Nanobody recognition of UPF0102 protein TBC1_11206

The target is UPF0102 protein TBC1_11206 from Bacteroidota: MAEHNDLGRAGEEIAAKHLRDHGYTIRDTNWRFGKDEIDIIAETDNCLVVVEVKTRTSNYFGEPEVFVNSAKQRFLVRATQAYIEKNNIEKEARFDIISVILNNTTKRVHHIEDAFYPVL

The starting nanobody, numbered sequentially along its chain, is: QVQLQESGGGLVQAGDSLRLSCTTSGSSLSLYIMGWFRQAPGEEREFGASINRDGYPLYADSVKGRFTISRDNAKNTVYLQMNSLKAEDTAVYYCAAQRRRPGRPLGENQYWGQGTQVTVSS

Computed backbone of the complex, before any changes:
């Protein structure tokens, strides 16, 4: 079983590949703002796509449980606004979650588009 | 544009269940990410649950396993089923609708209902 840090990086690499394979352009990864970071910043023709990656080792079949607490949502608003201003982005922001189940027998990606819109 | 009306709030005992409804008008529910937020007296409004246009739910840790959000686009209604209610669930519950708009700052694309009071006595 992979160490937690190794698992997280593997999950982010899988998520980035998924995005490229589905026509997204990756702008940045692990973009730091204060003491936290945005996992992936991607874009389509119409949207800046901010992606939170959740990686788990569970092989339980069914829906992956996904959670973004209020503190993380507030961080994402502030960080995304800073990114937009710094990079002069004119596209609307979309907030996606990519859930990755990764273990010795399973590699499963669940891309939840437009999963939430964080509240200021 | 879109208007939201919550209903189903009230006074219940700890351990009881309650179902909230939010009906949309002026626009189709299918266009929106829908959510339930709550605000206890003297506290900031906090996220409870959301459901995207495809029906995928998200929950706050504090309600996970107890609350279920769902949507019925044909009836322009979103629901919050609240089970195993606790005193700390006491709050005004607000329905929210969100839709992206090009060229708008974050936070300007949200529409809110007037709220419905939920009180859980121990």
């Amino acid at each position: 079983m992979a160490e937690h840090n190794d698992l997280g990086r593997a999950g982010e690499e899988i998520a980035a590949k998924h995005l490229r394979d589905h026509g997204y352009t990756i702008r940045d990864t692990n973009w730091r703002f204060g003491k936290d970071e945005i996992d992936i910043i991607a874009e389509t023709d119409n949207c800046l796509v901010v992606v939170e990656v959740k990686t788990r080792t569970s092989n339980y079949f069914g829906e992956p449980e996904v959670f973004v607490n209020s503190a993380k949502q507030r961080f994402l608003v502030r960080a995304t606004q800073a990114y937009i201003e710094k990079n002069n982005i004119e596209k609307e922001a979309r907030f996606d979650i990519i859930s990755v189940i990764l273990n010795n027998t399973t590699k499963r990606v669940h891309h939840i588009e437009d999963a939430f819109y964080p509240v200021l | 544009q879109v208007q939201l009306q919550e209903s189903g709030g009230g006074l219940v005992q700890a351990g009881d269940s309650l179902r909230l409804s939010c009906t949309t008008s002026g626009s189709s529910l299918s266009l929106y990410i829908m959510g339930w937020f709550r605000q206890a007296p003297g506290e900031e409004r906090e996220f409870g649950a959301s459901i995207n246009r495809d029906g995928y739910p998200l929950y706050a840790d504090s309600v996970k396993g107890r609350f279920t959000i769902s949507r019925d686009n044909a009836k322009n209604t979103v629901y919050l089923q609240m089970n195993s209610l606790k005193a700390e669930d006491t709050a005004v519950y607000y329905c929210a609708a969100q839709r992206r708009r090009p060229g708008r700052p974050l936070g300007e694309n949200q529409y809110w209902g007037q709220g419905t009071q939920v009180t859980v006595s121990s």

All structures and effects described here come from computation, not experiment.

Round 1. N52R/L106W replaces the binder's Asn52 (CDR2), which hydrogen-bonds to the target's Glu113 backbone, and Leu106 (CDR3), which lies against target Val77, Thr80, Gln81, Phe95 and Tyr117. The variant is predicted to engage the target far less strongly than the starting design, which remains the template (the best design so far). No reliable pose emerges; either larger side chain might crowd its site.

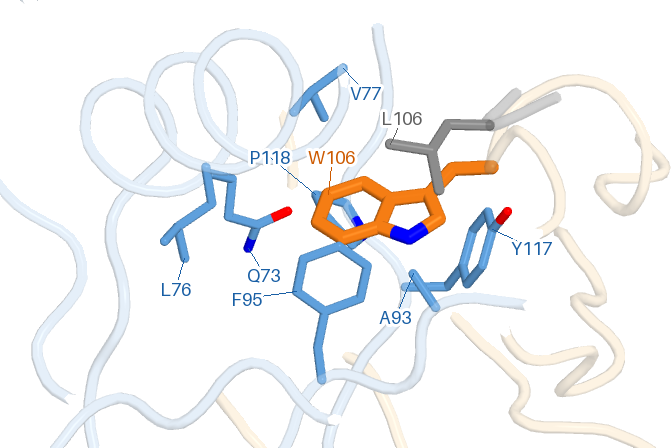
L106W overlaid on the earlier pose, with the old side chain gray, the new one orange, and target residues, including Val77, Phe95 and Tyr117, blue. Dashes in these pictures mark polar contacts in a single prediction; the text counts only contacts that most of the models share.

Round 2. N52G/Q110H removes the same Asn52 side chain and changes CDR3's Gln110, which touches target Val119. The modelled interaction is far weaker than the template's. The binder cannot be placed with confidence, so blaming the loss of Asn52's hydrogen bond is conjecture.

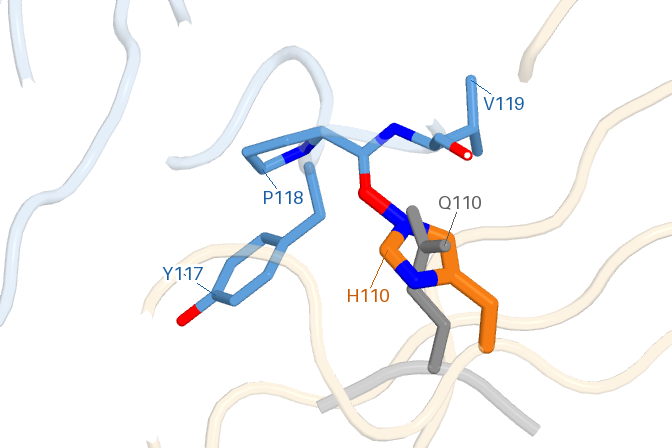
Q110H with target Tyr117, Pro118 and Val119.

Round 3. Y56F/E108Y alters CDR2's Tyr56, resting on target His110 and Ile112, and CDR3's Glu108, which has no lasting contact. In silico this looks like an upgrade, and it becomes the template. Phe56 keeps both partners and Tyr108 reaches target Pro118. Added nonpolar contact plausibly helps, though neither replacement is isolated.

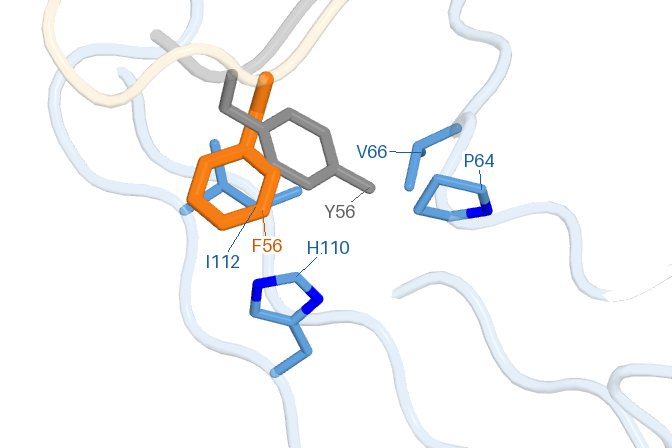
Y56F with target Pro64, Val66, His110 and Ile112.

Round 4. P102R replaces CDR3's Pro102, which grazes target Glu92. Predicted binding is about the same, and the template stands. Arg102 also only brushes Glu92, so the opposite charges apparently form no useful pair.

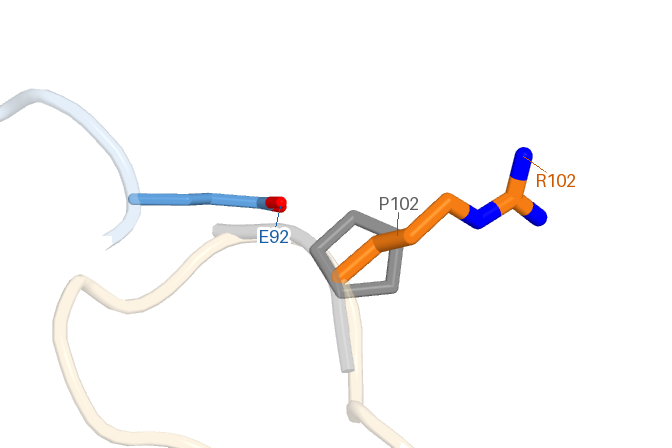
P102R with target Glu92.

Round 5. P102R/Q110D repeats that replacement and changes the binder's Gln110, now only skimming target Pro118 and Val119. With these swapped in, the binder ends up stronger in the prediction, and both are kept. The pose shifts: Arg102 settles against target Glu92 and Asn52 bonds to the target's Asp114 backbone, while Asp110 has no stable partner. Given round 4, Q110D seems to matter indirectly, alone or together with Arg102.

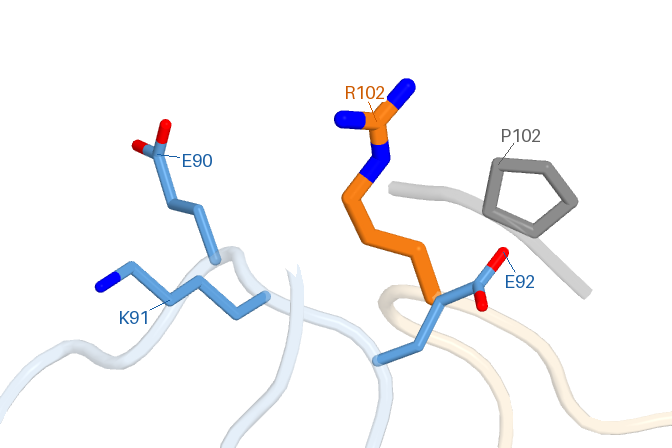
P102R with target Glu90, Lys91 and Glu92, the old binder overlaid on the new pose.

Round 6. Y59F removes the hydroxyl of CDR2's Tyr59, a residue leaning on target Phe67. The replacement improves computed binding and enters the template. Phe59 contacts target Glu65 and Phe67, and its backbone hydrogen-bonds to those of target Val66 and Val68. Losing the hydroxyl probably lets the main chain pair with this target strand.

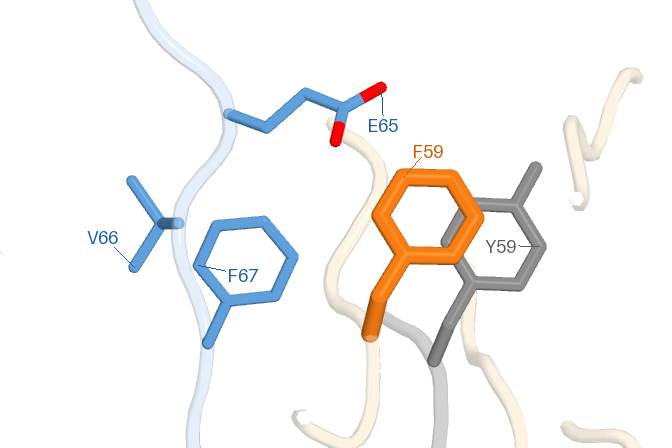
Y59F with target Glu65, Val66 and Phe67.

Round 7. Q98I/Y108L changes CDR3's Gln98 and Tyr108, which touch target Tyr117 and Leu120, respectively. The variant is predicted to engage the target more strongly than the template, and succeeds it. Ile98 spans target Tyr117 and Val119, Leu108 makes no persistent contact, and Leu106 picks up target Val77, Phe95 and Tyr117. Better hydrophobic seating of the loop is a likely cause, though the credit cannot be divided.

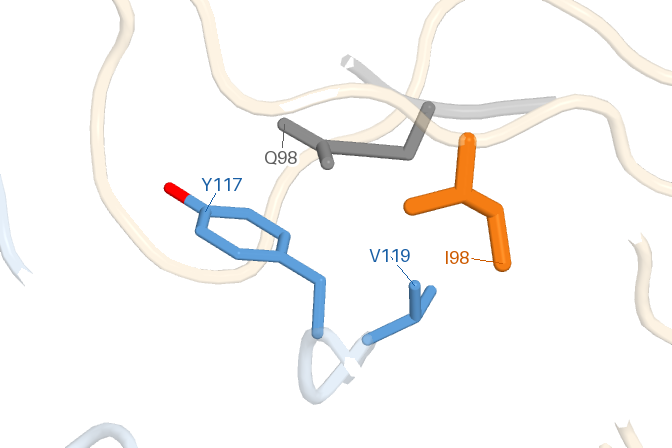
Q98I with target Tyr117 and Val119.

Round 8. F56W/G107E replaces the binder's Phe56, which covers target Val66, Ile112 and Ala115, and CDR3's Gly107, whose backbone bonds to that of target Leu120. Carrying both, the binder forms a far weaker modelled interaction than the template. Trp56 trades Val66 and Ala115 for target Pro64 and His110, and Glu107 loses the backbone bond. Either added bulk or lost glycine flexibility could be responsible.

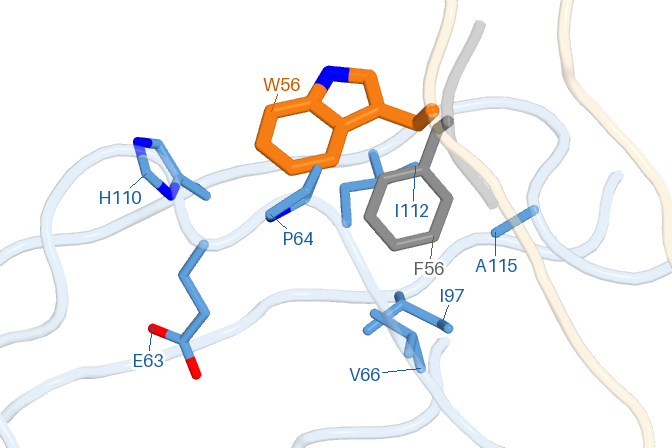
F56W with target Pro64, Val66, His110, Ile112 and Ala115.

Round 9. F59V/R102S changes the binder's strand-pairing Phe59 and its Arg102, which makes a backbone hydrogen bond to target Glu92. In silico this looks like a large downgrade. Val59 retains only target Phe67, and Ser102 scarcely reaches Glu92. Lost hydrogen bonds at both sites may explain the decline.

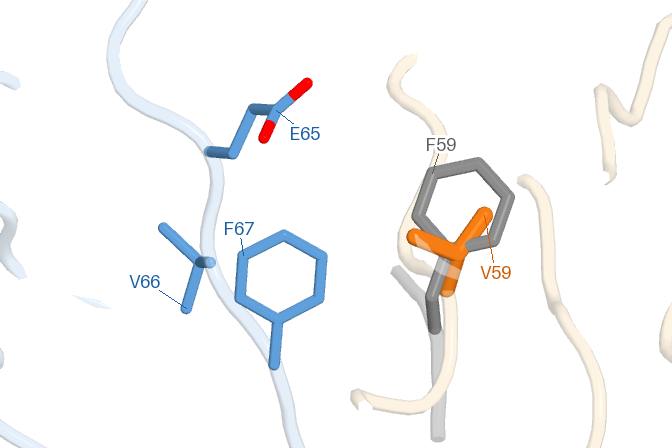
F59V with target Glu65, Val66 and Phe67.

Round 10. L106F/G107Y enlarges the binder's Leu106, nestled among target Val77, Thr80, Phe95 and Tyr117, and Gly107, bonded to target Leu120. The variant is predicted to be a far weaker binder than the template. Phe106 touches just Val77 and Leu120, while Tyr107 takes over Phe95 and Tyr117 and bonds to target Asp114 and Pro118. These new contacts apparently cannot make up for the loop's former fit.

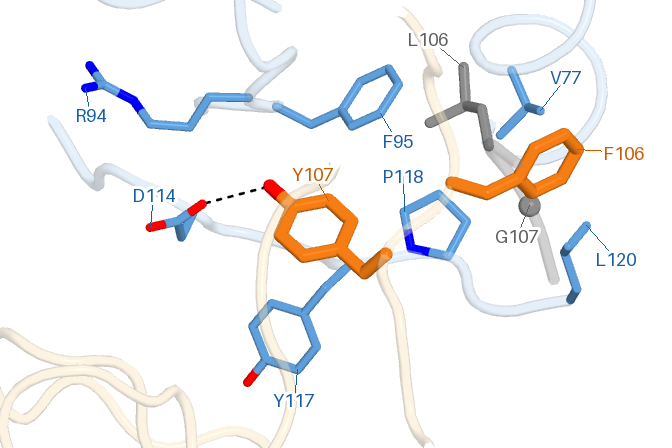
L106F/G107Y with target Val77, Phe95, Asp114, Tyr117, Pro118 and Leu120.

Round 11. F59I/R100E alters the binder's strand-pairing Phe59 and CDR3's Arg100, which forms salt bridges with target Glu92 and Asp114. With these swapped in, computed binding ends up far weaker. There is no dependable pose, but a carboxylate between two acids would likely be repelled, and Ile59 may add to the cost.

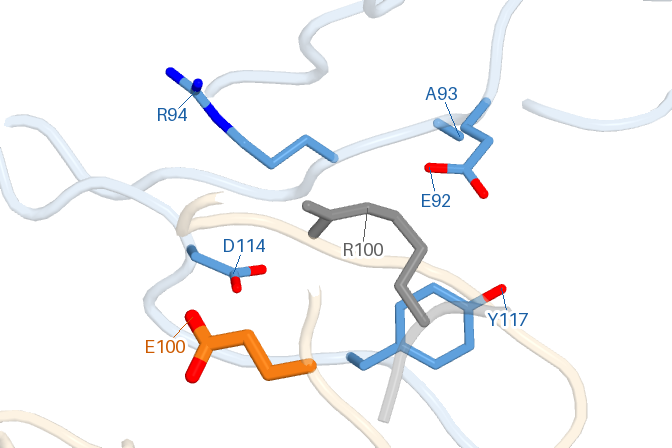
R100E overlaid on the earlier pose, with target Glu92, Arg94, Asp114 and Tyr117.

Round 12. F59W/G107Y changes the binder's Phe59, backbone-bonded to target Val66 and Val68, and Gly107, backbone-bonded to target Leu120. The pair impairs predicted binding. Trp59 still touches target Glu65 and Phe67, and Tyr107 rests on Leu120, but those backbone bonds disappear. Side-chain contact seems a poor substitute for main-chain pairing.

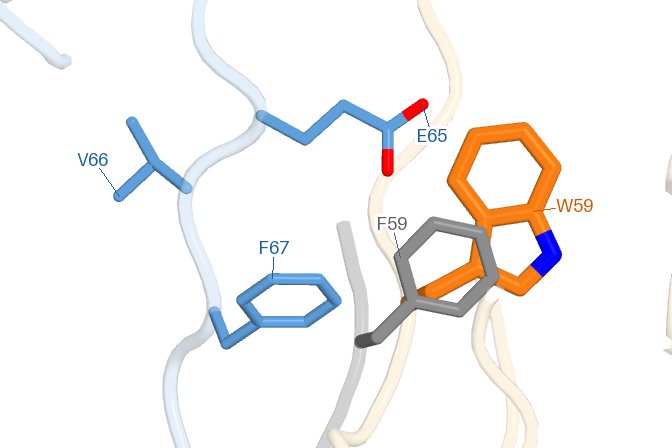
F59W with target Glu65, Val66 and Phe67.

Round 13. F56I replaces the binder ring that covers target Val66, Ile112 and Ala115. The variant is predicted to engage the target far less strongly than the template. Ile56 holds only Ile112, and the binder's Asn52 and Asp61 lose hydrogen bonds to target Asp114 and Asn69. A shorter, branched side chain probably cannot span this patch.

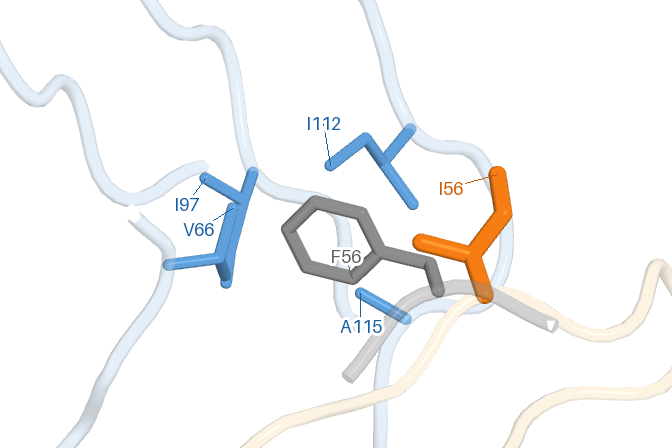
F56I with target Val66, Ile97, Ile112 and Ala115.

Round 14. F59K puts a charge in place of the binder's Phe59, which lies against target Glu65 and Phe67. The modelled interaction roughly matches that of the template, which is retained. Lys59 forms a salt bridge with Glu65, touches Phe67 and preserves the backbone bonds to target Val66 and Val68. This suggests that strand pairing matters more here than an aromatic ring.

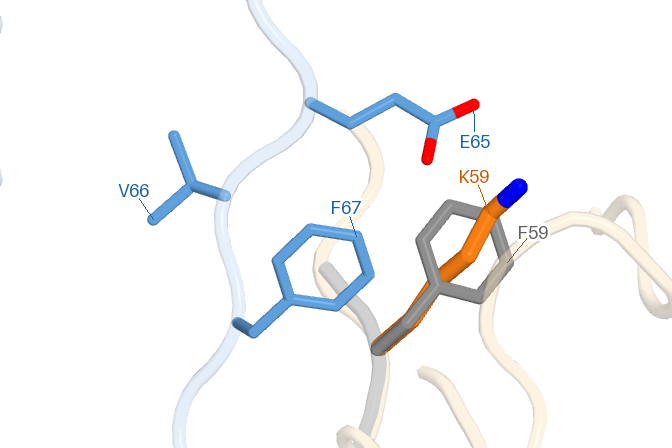
F59K with target Glu65, Val66 and Phe67.

Round 15. N52Y/L58M changes two CDR2 residues: Asn52, bonded to the target's Asp114 backbone, and Leu58, seated on target Val66, Val68 and Phe116. In silico this looks like a major downgrade. No trustworthy pose is available to explain it. Each pair that alters Asn52 fares badly, hinting that its small polar side chain matters.

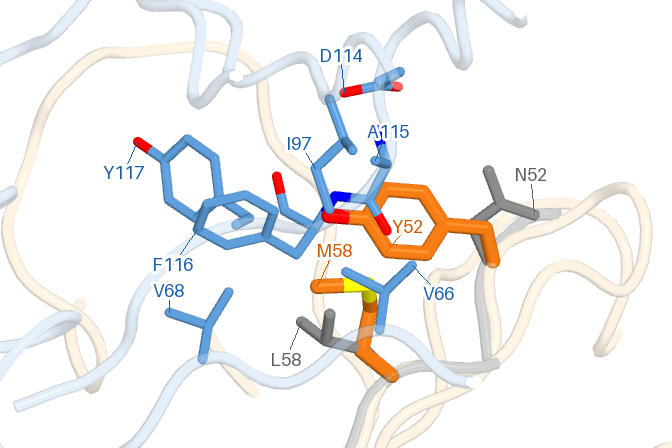
N52Y/L58M overlaid on the earlier pose, with target Val66, Val68, Asp114 and Phe116.

Round 16. I33N/F59Y replaces CDR1's Ile33, which touches target Phe116, and returns the strand-pairing Phe59 to tyrosine. The variant is computed to be a far weaker binder than the template. Asn33 hydrogen-bonds to target Asp114 and Tyr117, but Tyr59 loses the pairing and merely grazes target Phe67 and Val68. Round 6 suggests that the tyrosine bears part of the cost.

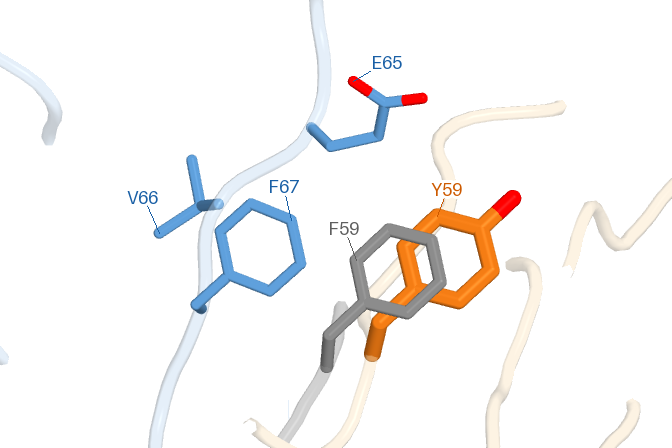
F59Y with target Glu65, Val66 and Phe67.

Round 17. L58F enlarges the binder's Leu58 in its site on target Val66, Val68 and Phe116. With this swap, predicted binding ends up far weaker. Phe58 gains target Phe67 and Ile97 but leaves Phe116, as does the binder's Ile33, while framework Phe47 loses its backbone bond to target Ser70. The ring probably wedges neighbouring contacts apart.

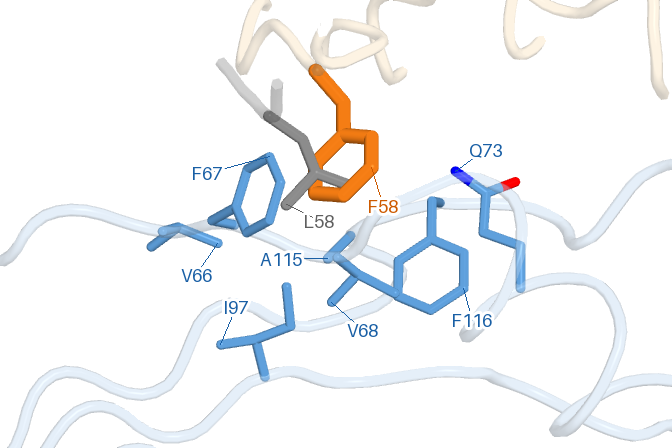
L58F with target Val66, Phe67, Val68, Ile97 and Phe116.

Round 18. F56I/R100K replaces the binder's Phe56, on target Val66, Ile112 and Ala115, and Arg100, bridging target Glu92 and Asp114. The pair severely impairs modelled binding and yields no credible pose. Because F56I alone is very costly, the effect of lysine cannot be judged.

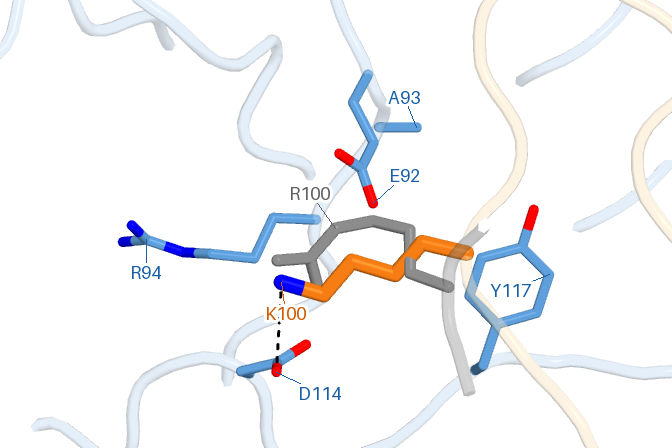
R100K with target Glu92, Arg94, Asp114 and Tyr117.

The best design is the template from round 7. It carries Y56F/Y59F/Q98I/P102R/E108L/Q110D, has a confidently modelled interface, and is predicted to bind far better than the starting nanobody: QVQLQESGGGLVQAGDSLRLSCTTSGSSLSLYIMGWFRQAPGEEREFGASINRDGFPLFADSVKGRFTISRDNAKNTVYLQMNSLKAEDTAVYYCAAIRRRRGRPLGLNDYWGQGTQVTVSS

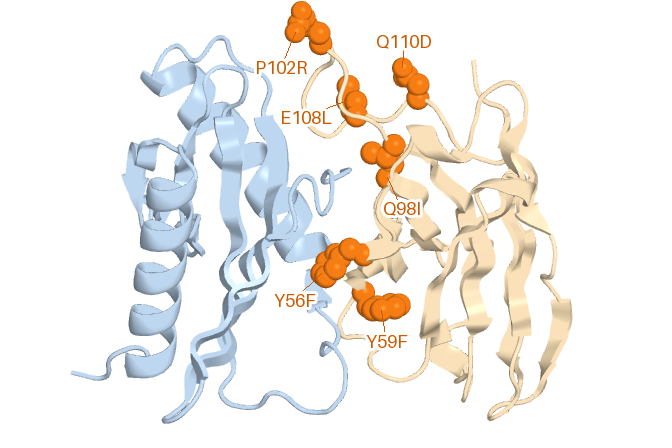
The final complex, with the target pale blue, the binder pale orange, and side chains that differ from the start as orange spheres.

The predictions favor a binder whose CDR2 pairs with the target strand at Val66 to Val68. Phenylalanine or lysine at binder position 59 supports that pairing, with phenylalanine at 56 and leucine at 58 covering the adjacent nonpolar surface. They disfavor isoleucine at 56, phenylalanine at 58 and tyrosine at 59.

Elsewhere the evidence comes from paired replacements and is less certain. It favors aliphatic Ile33, Ile98 and Leu106 in the binder against the target's hydrophobic surface around Phe95, Phe116, Tyr117 and Val119. It also favors the binder's Arg100 between target Glu92 and Asp114, its Asp110 together with Arg102, and its small Asn52 and Gly107 for bonds to the target backbone. Charge reversal at binder position 100 and extra bulk at 52, 106 or 107 appear best avoided, even where a larger residue makes new contacts.